Engineering an antibody Fv against a MORN repeat protein

The target is a MORN repeat variant from Saccharopolyspora, possibly a single domain of it.

Target sequence: MNEIRVDEDDTEMDETGRVFYQDEPFTGVTVEKARDGSVVSTYSYFAGYPDGPFKEWRSNDQPREEGTMRDGRPVGILREWHPHGQLATETEFDDHGSLIRKNSWTEDGTPD

Starting Fv, numbered sequentially along each chain: VH: QVQLVQSGAEVKKPGASVKVSCKASGYISRFDITNWMRQAPGQGLEWMGWIIWKRGKTTYADKFQGRVTFTLDTSISTAYMELSRLRSDDTAVYYCARSLTGITTYPDYWGQGTLVTVSS VL: DVVMTQSPLSLPVTLGQPASISCRSSQSLLNDGGYTLLHWYLQKPGQSPQLLIYLVSKRASGVPDRFSGSGSGTDFTLKISRVEAEDVGVYYCMQSLQLPLTFGQGTKLEIK

The two are predicted to dock like this:
């Protein structure tokens, strides 16, 4: 199912990090926009907690980071990119959020 | 897996400020929380507050409201705690600790501690 | 604030004997997801605290199975089936249901 999408600025975060929309725990996707209207992040929530895919972009539609959260914990493969588009890291997490392995590359794409 | 490395011990005079860093090695999620605790000599643990990496949302324990500031530098995976107007009873070991946001939360990885001594 | 009360505060134990530490909270630690947010930490001499038990009864990674936690509502217990020399230190219970996070006073376990 496609979750409802709301502007991040229309949500509230309580002191514990739980996210609310219109005074209810939020289930869906928040969209964060820069001043020029470009999308800089999307984050998925279930019952106000991070759950599902997330993506972040730099200001020119270049990816910064993406991955999947389960109950606030990263799971699966998270990817980060250097400012000019080269993949910088792939980090693998088990389904409890524990790091399994991490691979890194320089700005030129050379393995670290 | 996740290691939190804090800045070194500090000796300060009453009235000064101290800024302690806490650098994470390994992955820091935007939904991570950095807690700050302190422990005076021979005493128990006292929570000072936390900062949620997503949105930079801070919560300070009432006792420290107005004297403490938490900040983040996401580019180097580092959290900071600054305590101002130091008094002799601020002498303590200061700890950072990581929690995850979610329906359950608790500090799981702790830094090594930073001794701050406020000499009168 | 949720008050956490430990007993005993001092616990001398003969090597190989069992040990038991009680923790009481001033209110239930059950959240609206059905989780009880009570945790135990061990601070060995000269070290930072380390997570021992989370969510009442779950052992943290690397924690030997001679450690067990139990309890519900407001009454919780940490048990060590046979105390070993490396178990010396101060044990803290801690609640994460409400801010501020609060710890018990600590129980100093010593070998007599």
């Amino acid at each position: 199912m496609n979750e409802i999408r709301v502007d991040e600025d229309d949500t509230e975060m309580d002191e514990t990090g739980r996210v609310f929309y219109q005074d209810e725990p939020f289930t869906g996707v928040t969209v964060e926009k820069a001043r020029d209207g470009s999308v800089v992040s999307t984050y998925s929530y279930f019952a106000g907690y991070p759950d599902g895919p997330f993506k972040e972009w730099r200001s020119n539609d270049q990816p910064r980071e993406e991955g999947t959260m389960r109950d606030g914990r990263p799971v699966g493969i998270l990817r980060e990119w250097h400012p000019h588009g080269q993949l910088a890291t792939e980090t693998e997490f088990d389904d409890h959020g524990s790091l399994i392995r991490k691979n890194s590359w320089t700005e030129d794409g050379t393995p670290d | 897996q996740v290691q939190l490395v804090q800045s070194g011990a500090e000796v300060k005079k009453p009235g000064a400020s101290v800024k302690v860093s806490c650098k994470a090695s390994g992955y820091i999620s935007r939904f991570d929380i950095t807690n700050w605790m302190r422990q005076a000599p021979g005493q128990g643990l006292e929570w000072m507050g936390w900062i949620i990496w997503k949105r930079g949302k801070t919560t300070y324990a009432d006792k420290f409201q107005g004297r403490v500031t938490f900040t983040l530098d996401t580019s180097i995976s580092t959290a900071y705690m600054e305590l101002s107007r130091l008094r002799s009873d601020d002498t303590a070991v200061y700890y950072c600790a990581r929690s995850l946001t979610g329906i359950t939360t608790y500090p799981d990885y702790w830094g090594q501690g930073t001794l701050v001594t406020v000499s009168s | 604030d949720v008050v956490m009360t430990q007993s005993p505060l001092s616990l001398p134990v003969t090597l190989g004997q069992p040990a038991s530490i009680s923790c009481r909270s001033s209110q239930s630690l059950l959240n609206d997801g059905g989780y009880t947010l009570l945790h135990w930490y061990l601070q060995k001499p000269g070290q930072s605290p380390q997570l021992l038990i989370y969510l009442v009864s779950k052992r943290a990674s690397g924690v030997p199975d001679r450690f067990s936690g139990s309890g519900s509502g407001t009454d919780f217990t940490l048990k060590i089936s046979r105390v070993e020399a490396e178990d010396v230190g101060v044990y803290y219970c801690m609640q994460s249901l409400q801010l501020p996070l609060t710890f018990g006073q600590g129980t100093k376990l010593e070998i007599k």

Every structure and outcome here is predicted, and none comes from a binding measurement.

1. Heavy-chain lysine 57 changes to valine and threonine 104 to leucine. Lys57 lies against target Met13, Asp14 and Glu15, while Thr104 grazes target Arg73. The variant ranks lower than the starting design, which remains the template. Leu104 meets Arg73, but Val57 keeps only Met13; a long, positive side chain probably suits that acidic stretch better.

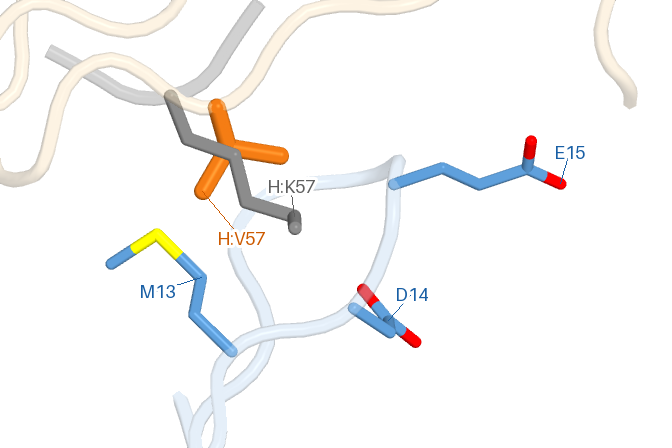
Heavy-chain lysine 57 (old side chain, gray) to valine (new, orange), with target Met13, Asp14 and Glu15 (blue). Only one of the repeated predictions is pictured each time, with dashes for its possible hydrogen bonds; the text follows the consensus of the predictions, so the two can differ.

2. This round takes heavy-chain phenylalanine 31 to leucine and isoleucine 52 to valine. Phe31 nestles among target Tyr43, Tyr45, Pro50 and Met69, and Ile52 touches target Met13 and Thr16. The predicted effect is negative. Leu31 loses Tyr45 and Val52 loses Thr16, suggesting a looser fit, though neither mutation can be blamed alone.

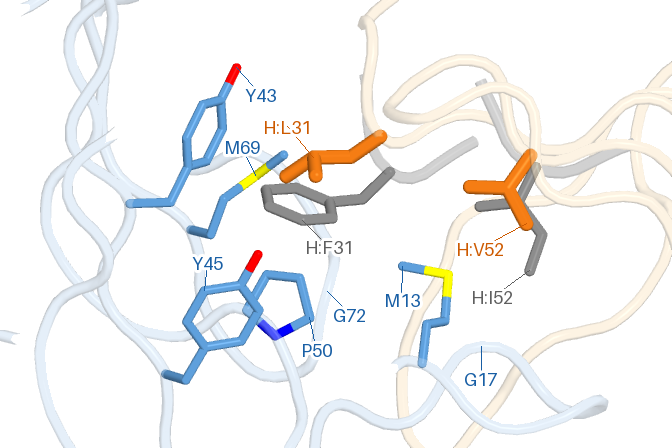
Heavy-chain phenylalanine 31 to leucine and isoleucine 52 to valine, with target Met13, Tyr43 and Tyr45.

3. Heavy-chain isoleucine 52 goes to tyrosine, arginine 55 to asparagine and lysine 57 to valine. All three original residues touch target Met13, and Arg55 hydrogen-bonds to target Thr11. The result is a far poorer predicted binder. Tyr52 bonds to the target Gly17 backbone, but Asn55 and Val57 lose steady contact, which may outweigh that gain.

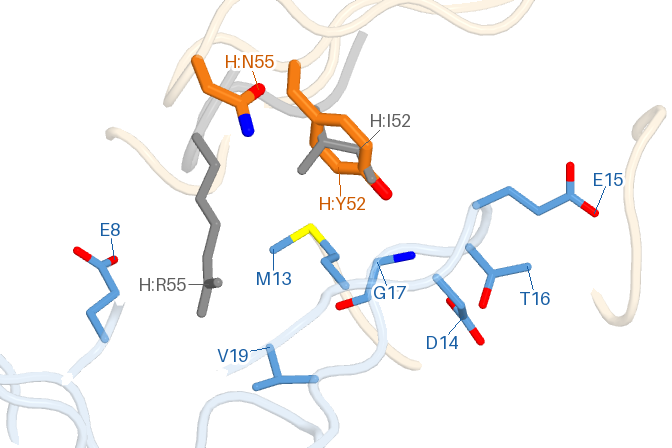
Heavy-chain isoleucine 52 to tyrosine and arginine 55 to asparagine, with target Met13 and Gly17.

4. The mutations are heavy-chain phenylalanine 31 to leucine, glycine 102 to leucine and tyrosine 106 to lysine. Phe31 occupies its hydrophobic patch, Gly102 skims target Tyr49 and Asp71, and Tyr106 hydrogen-bonds to target Arg73. This combination ranks lower. The Fv shifts, Leu102 reaches target Gly17 and Gly72, and Lys106 disengages. Added bulk at 102 or repulsion between Lys106 and Arg73 could be responsible.

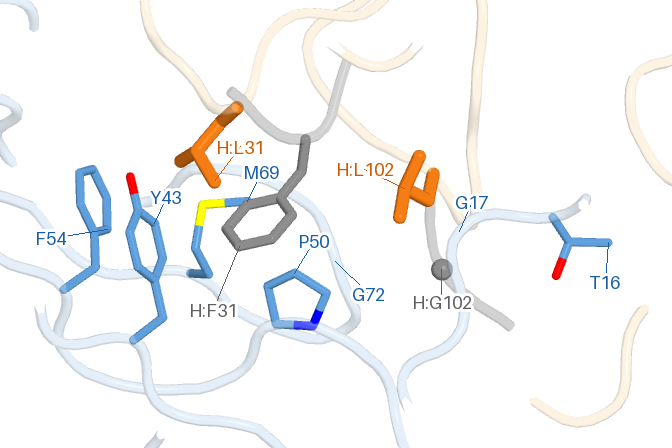
Heavy-chain phenylalanine 31 and glycine 102 to leucine, with target Gly17, Tyr43 and Gly72.

5. Heavy-chain isoleucine 103, which rests against target Tyr49 and Asp71 and bonds to the latter through its backbone, changes to glycine. The ranking hardly moves, so the template stays. Gly103 only brushes those residues, implying that the isoleucine's contacts contribute little.

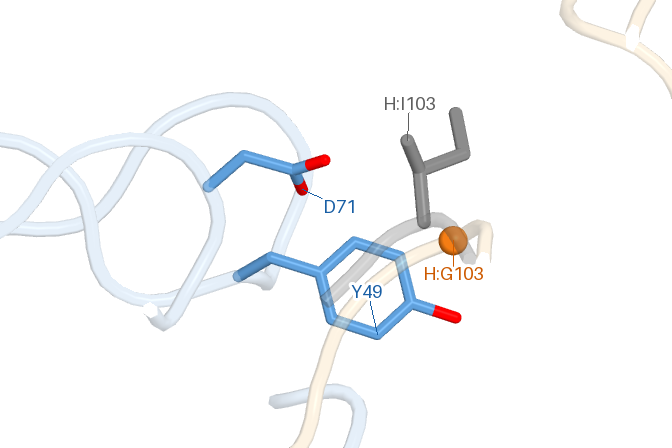
Heavy-chain isoleucine 103 to glycine, with target Tyr49 and Asp71.

6. Heavy-chain arginine 55 to histidine and tyrosine 106 to glutamate replace the hydrogen-bond partners of target Thr11 and Arg73, respectively. Together they are predicted to diminish binding. His55 keeps target Met13 but loses Thr11, while Glu106 forms a salt bridge with Arg73. The new charge pair apparently cannot repay what is lost.

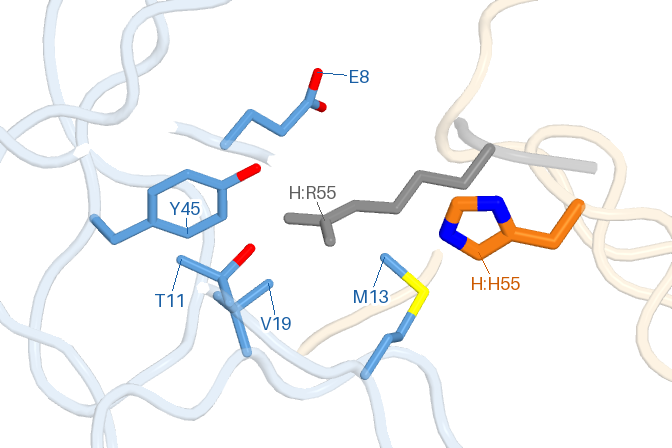
Heavy-chain arginine 55 to histidine, with target Thr11 and Met13.

7. Heavy-chain threonine 101, in faint contact with target Thr16, Pro50, Asp71 and Gly72, changes to tyrosine. The predicted effect is neutral, and the mutation is not kept. Tyr101 bonds to the target backbone at Gly17 and Gly48 and lies against target Tyr49 and Pro50. Small losses elsewhere may offset these gains.

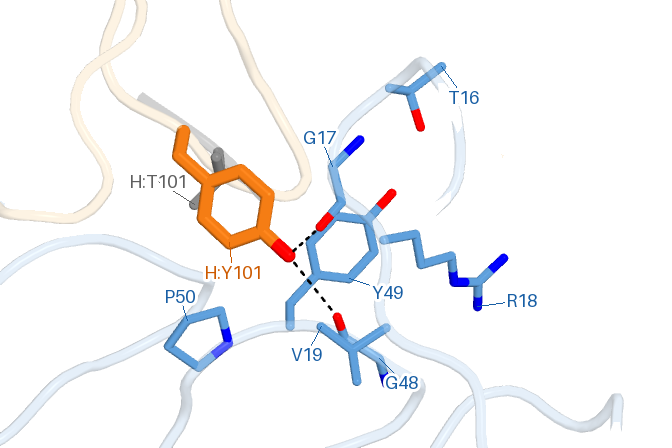
Heavy-chain threonine 101 to tyrosine, with target Gly17, Gly48, Tyr49 and Pro50.

8. Heavy-chain threonine 101 to asparagine is paired with light-chain glycine 33 to phenylalanine. The threonine makes only glancing contacts, and the glycine no steady ones. The pair ranks higher and becomes the template. Asn101 bonds to the target Gly17 backbone, and Phe33 reaches target Ala47. Either may help by engaging underused surface.

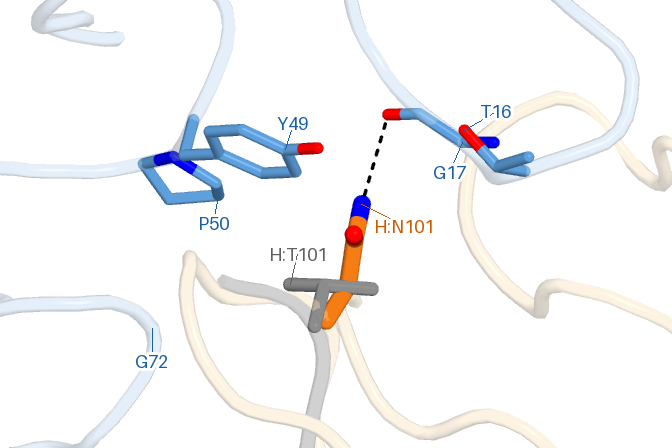
Heavy-chain threonine 101 to asparagine, with target Thr16 and Gly17.

9. Heavy-chain phenylalanine 31, beside target Tyr43, Tyr45, Pro50 and Met69, goes to isoleucine. The variant ranks about level with the template, which is retained. Ile31 keeps all these neighbors except Tyr45, so an aromatic ring seems dispensable here.

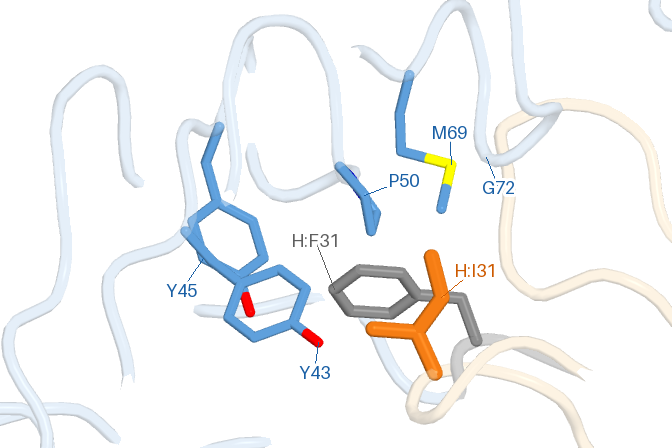
Heavy-chain phenylalanine 31 to isoleucine, with target Tyr43, Tyr45, Pro50 and Met69.

10. This round changes heavy-chain isoleucine 103 to tyrosine and threonine 104 to glutamate. Ile103 touches target Tyr49 and Asp71, and Thr104 now hydrogen-bonds to target Arg73. Predicted binding is essentially unchanged, and neither is kept. Tyr103 preserves the old contacts. Glu104 forms a salt bridge with Arg73 but approaches the negative Asp71, so attraction and repulsion may cancel.

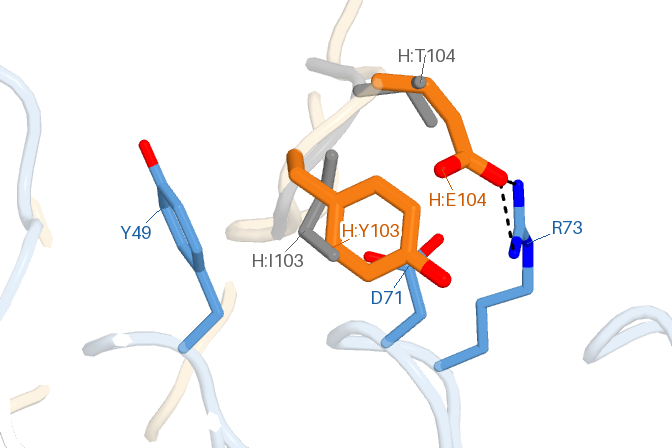
Heavy-chain isoleucine 103 to tyrosine and threonine 104 to glutamate, with target Tyr49, Asp71 and Arg73.

11. Heavy-chain lysine 54, salt-bridged to target Glu8 and Glu32 and touching target Tyr43, changes to leucine. The ranking is similar, leaving the template in place. Leu54 trades those partners for target Met13. Hydrophobic contact may compensate, since salt bridges pay a price for displacing water.

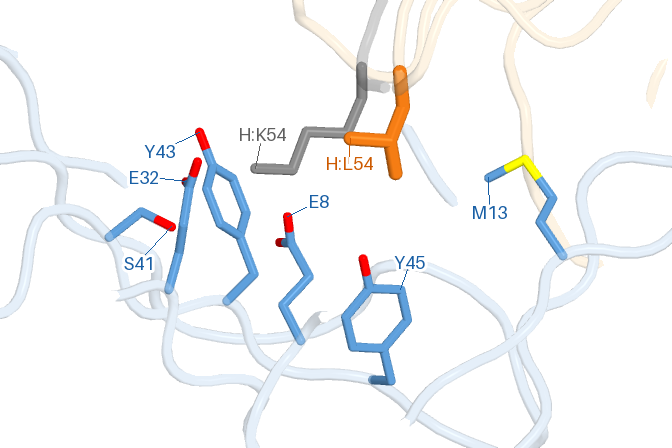
Heavy-chain lysine 54 to leucine, with target Glu8, Met13 and Glu32.

12. Heavy-chain lysine 54 goes to tyrosine, arginine 55 to lysine and isoleucine 103 to proline. Lys54 pairs with target Glu8 and Glu32, Arg55 contacts target Glu8, Thr11 and Met13, and Ile103 meets target Tyr49 and Asp71. The set is predicted to boost binding and is carried forward. Tyr54 hydrogen-bonds to Glu8 and covers Met13, Lys55 merely grazes Glu8, and Pro103 keeps both neighbors without the backbone bond. Tyrosine's mixed chemistry or proline's rigidity could explain the gain, but neither is tested alone.

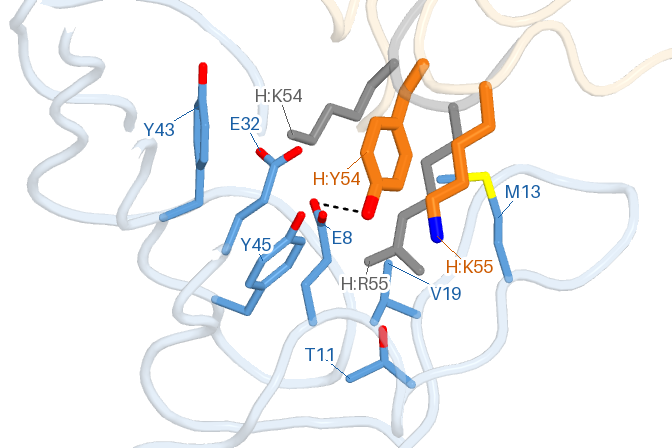
Heavy-chain lysine 54 to tyrosine and arginine 55 to lysine, with target Glu8, Thr11 and Met13.

13. Light-chain aspartate 32, salt-bridged to target Arg18, changes to threonine. The predicted effect is negligible, and aspartate stays. Thr32 has no lasting contact, suggesting that this bridge adds little.

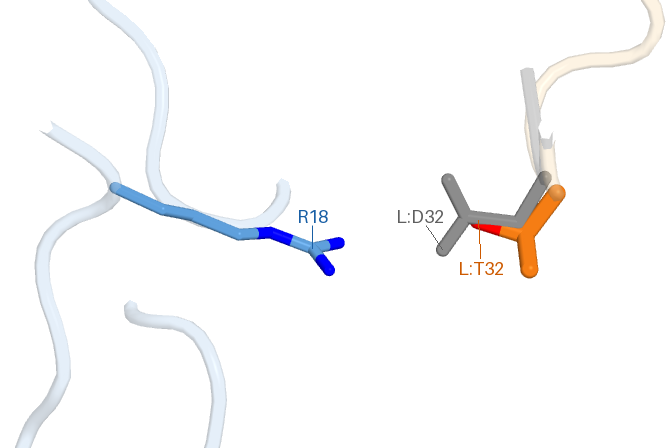
Light-chain aspartate 32 to threonine, with target Arg18.

14. Heavy-chain tyrosine 27 goes to glutamate and arginine 30 to asparagine. Tyr27 bonds to target Glu65 and leans on target Leu78 and Phe93; Arg30 pairs with target Glu8 and contacts target Tyr43 and Tyr45. The variant ranks far lower. Glu27 scarcely reaches the target, and Asn30 hydrogen-bonds to target Tyr43 and Glu56 but makes no salt bridge. Lost aromatic packing and a more negative charge facing an acidic surface are plausible causes.

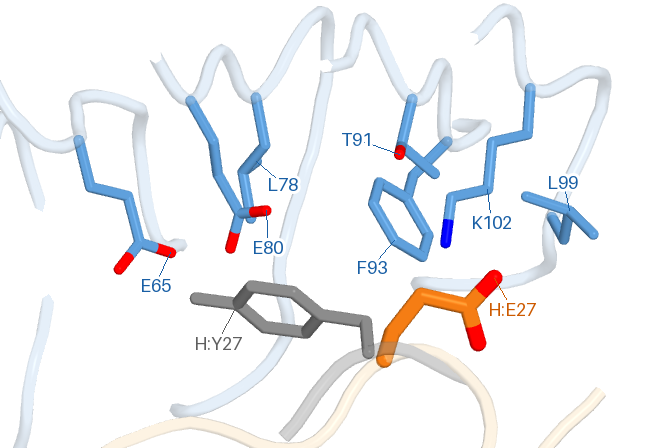
Heavy-chain tyrosine 27 to glutamate, with target Glu65, Leu78 and Phe93.

15. Heavy-chain tryptophan 50 to lysine accompanies heavy-chain leucine 100 to tyrosine. Trp50 bonds to the target Glu15 backbone and touches target Thr16, while Leu100 meets target Arg73. The outcome is a comparable predicted binder, so the template stands. Lys50 bonds to the backbone of both Glu15 and Thr16, and Tyr100 extends to target Gly72, Pro74 and Gly97. Contacts lost elsewhere may balance these additions.

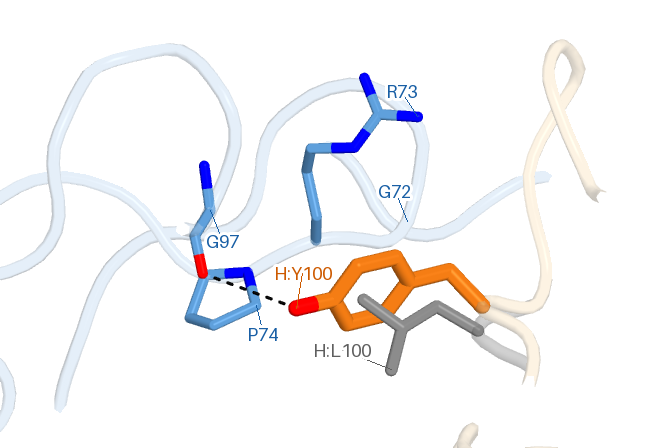
Heavy-chain leucine 100 to tyrosine, with target Gly72, Arg73, Pro74 and Gly97.

16. Heavy-chain asparagine 101, hydrogen-bonded to the target Gly17 backbone, changes to valine. The predicted effect is positive, and the mutation is kept. Val101 gives up the bond but fits against target Gly17 and Tyr49. Compact, nonpolar packing appears to suit this spot better.

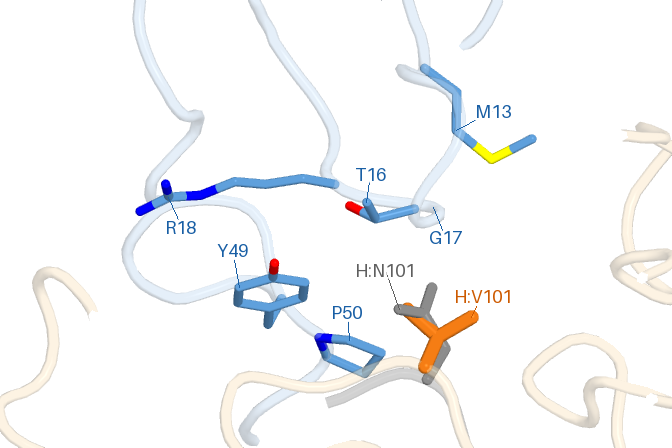
Heavy-chain asparagine 101 to valine, with target Gly17 and Tyr49.

The best design comes from round 16 and ranks far higher than the start. It carries heavy-chain Tyr54, Lys55, Val101 and Pro103, plus light-chain Phe33.

Final Fv: VH: QVQLVQSGAEVKKPGASVKVSCKASGYISRFDITNWMRQAPGQGLEWMGWIIWYKGKTTYADKFQGRVTFTLDTSISTAYMELSRLRSDDTAVYYCARSLVGPTTYPDYWGQGTLVTVSS VL: DVVMTQSPLSLPVTLGQPASISCRSSQSLLNDFGYTLLHWYLQKPGQSPQLLIYLVSKRASGVPDRFSGSGSGTDFTLKISRVEAEDVGVYYCMQSLQLPLTFGQGTKLEIK

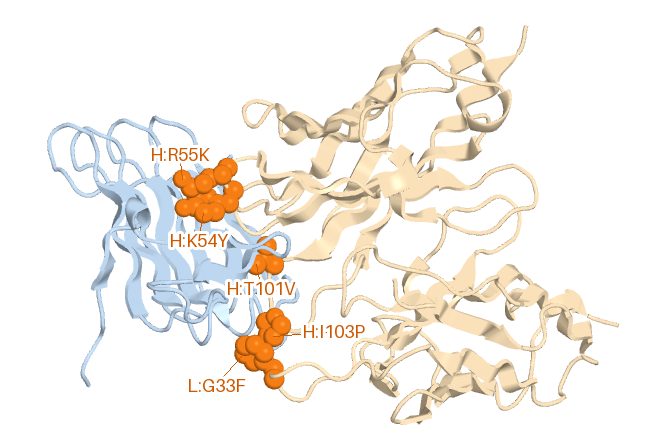
The final complex, with the target pale blue, the Fv pale orange and side chains that differ from the start as orange spheres.

Against this target, the predictions favor hydrophobic packing supported by positive charge near acidic residues. In the heavy chain, that means aromatic Tyr27 against target Leu78 and Phe93, Arg30 among target Glu8, Glu32 and Glu56, and phenylalanine or isoleucine at 31. Heavy-chain Trp50, Ile52 and the long, basic Lys57 hold the target stretch from Met13 to Glu15, while heavy-chain Tyr106 hydrogen-bonds to target Arg73.

Small, nonpolar heavy-chain Val101 is the only individually isolated gain. Heavy-chain Tyr54 and Pro103 are favored within combinations, as is light-chain Phe33, which ends up against target Arg18, Phe46, Ala47 and Tyr49. The predictions disfavor combinations that make heavy-chain 27 and 30 more negative, shorten heavy-chain 57 or put a charge at heavy-chain 106, and they do not reliably reward extra hydrogen bonds or salt bridges.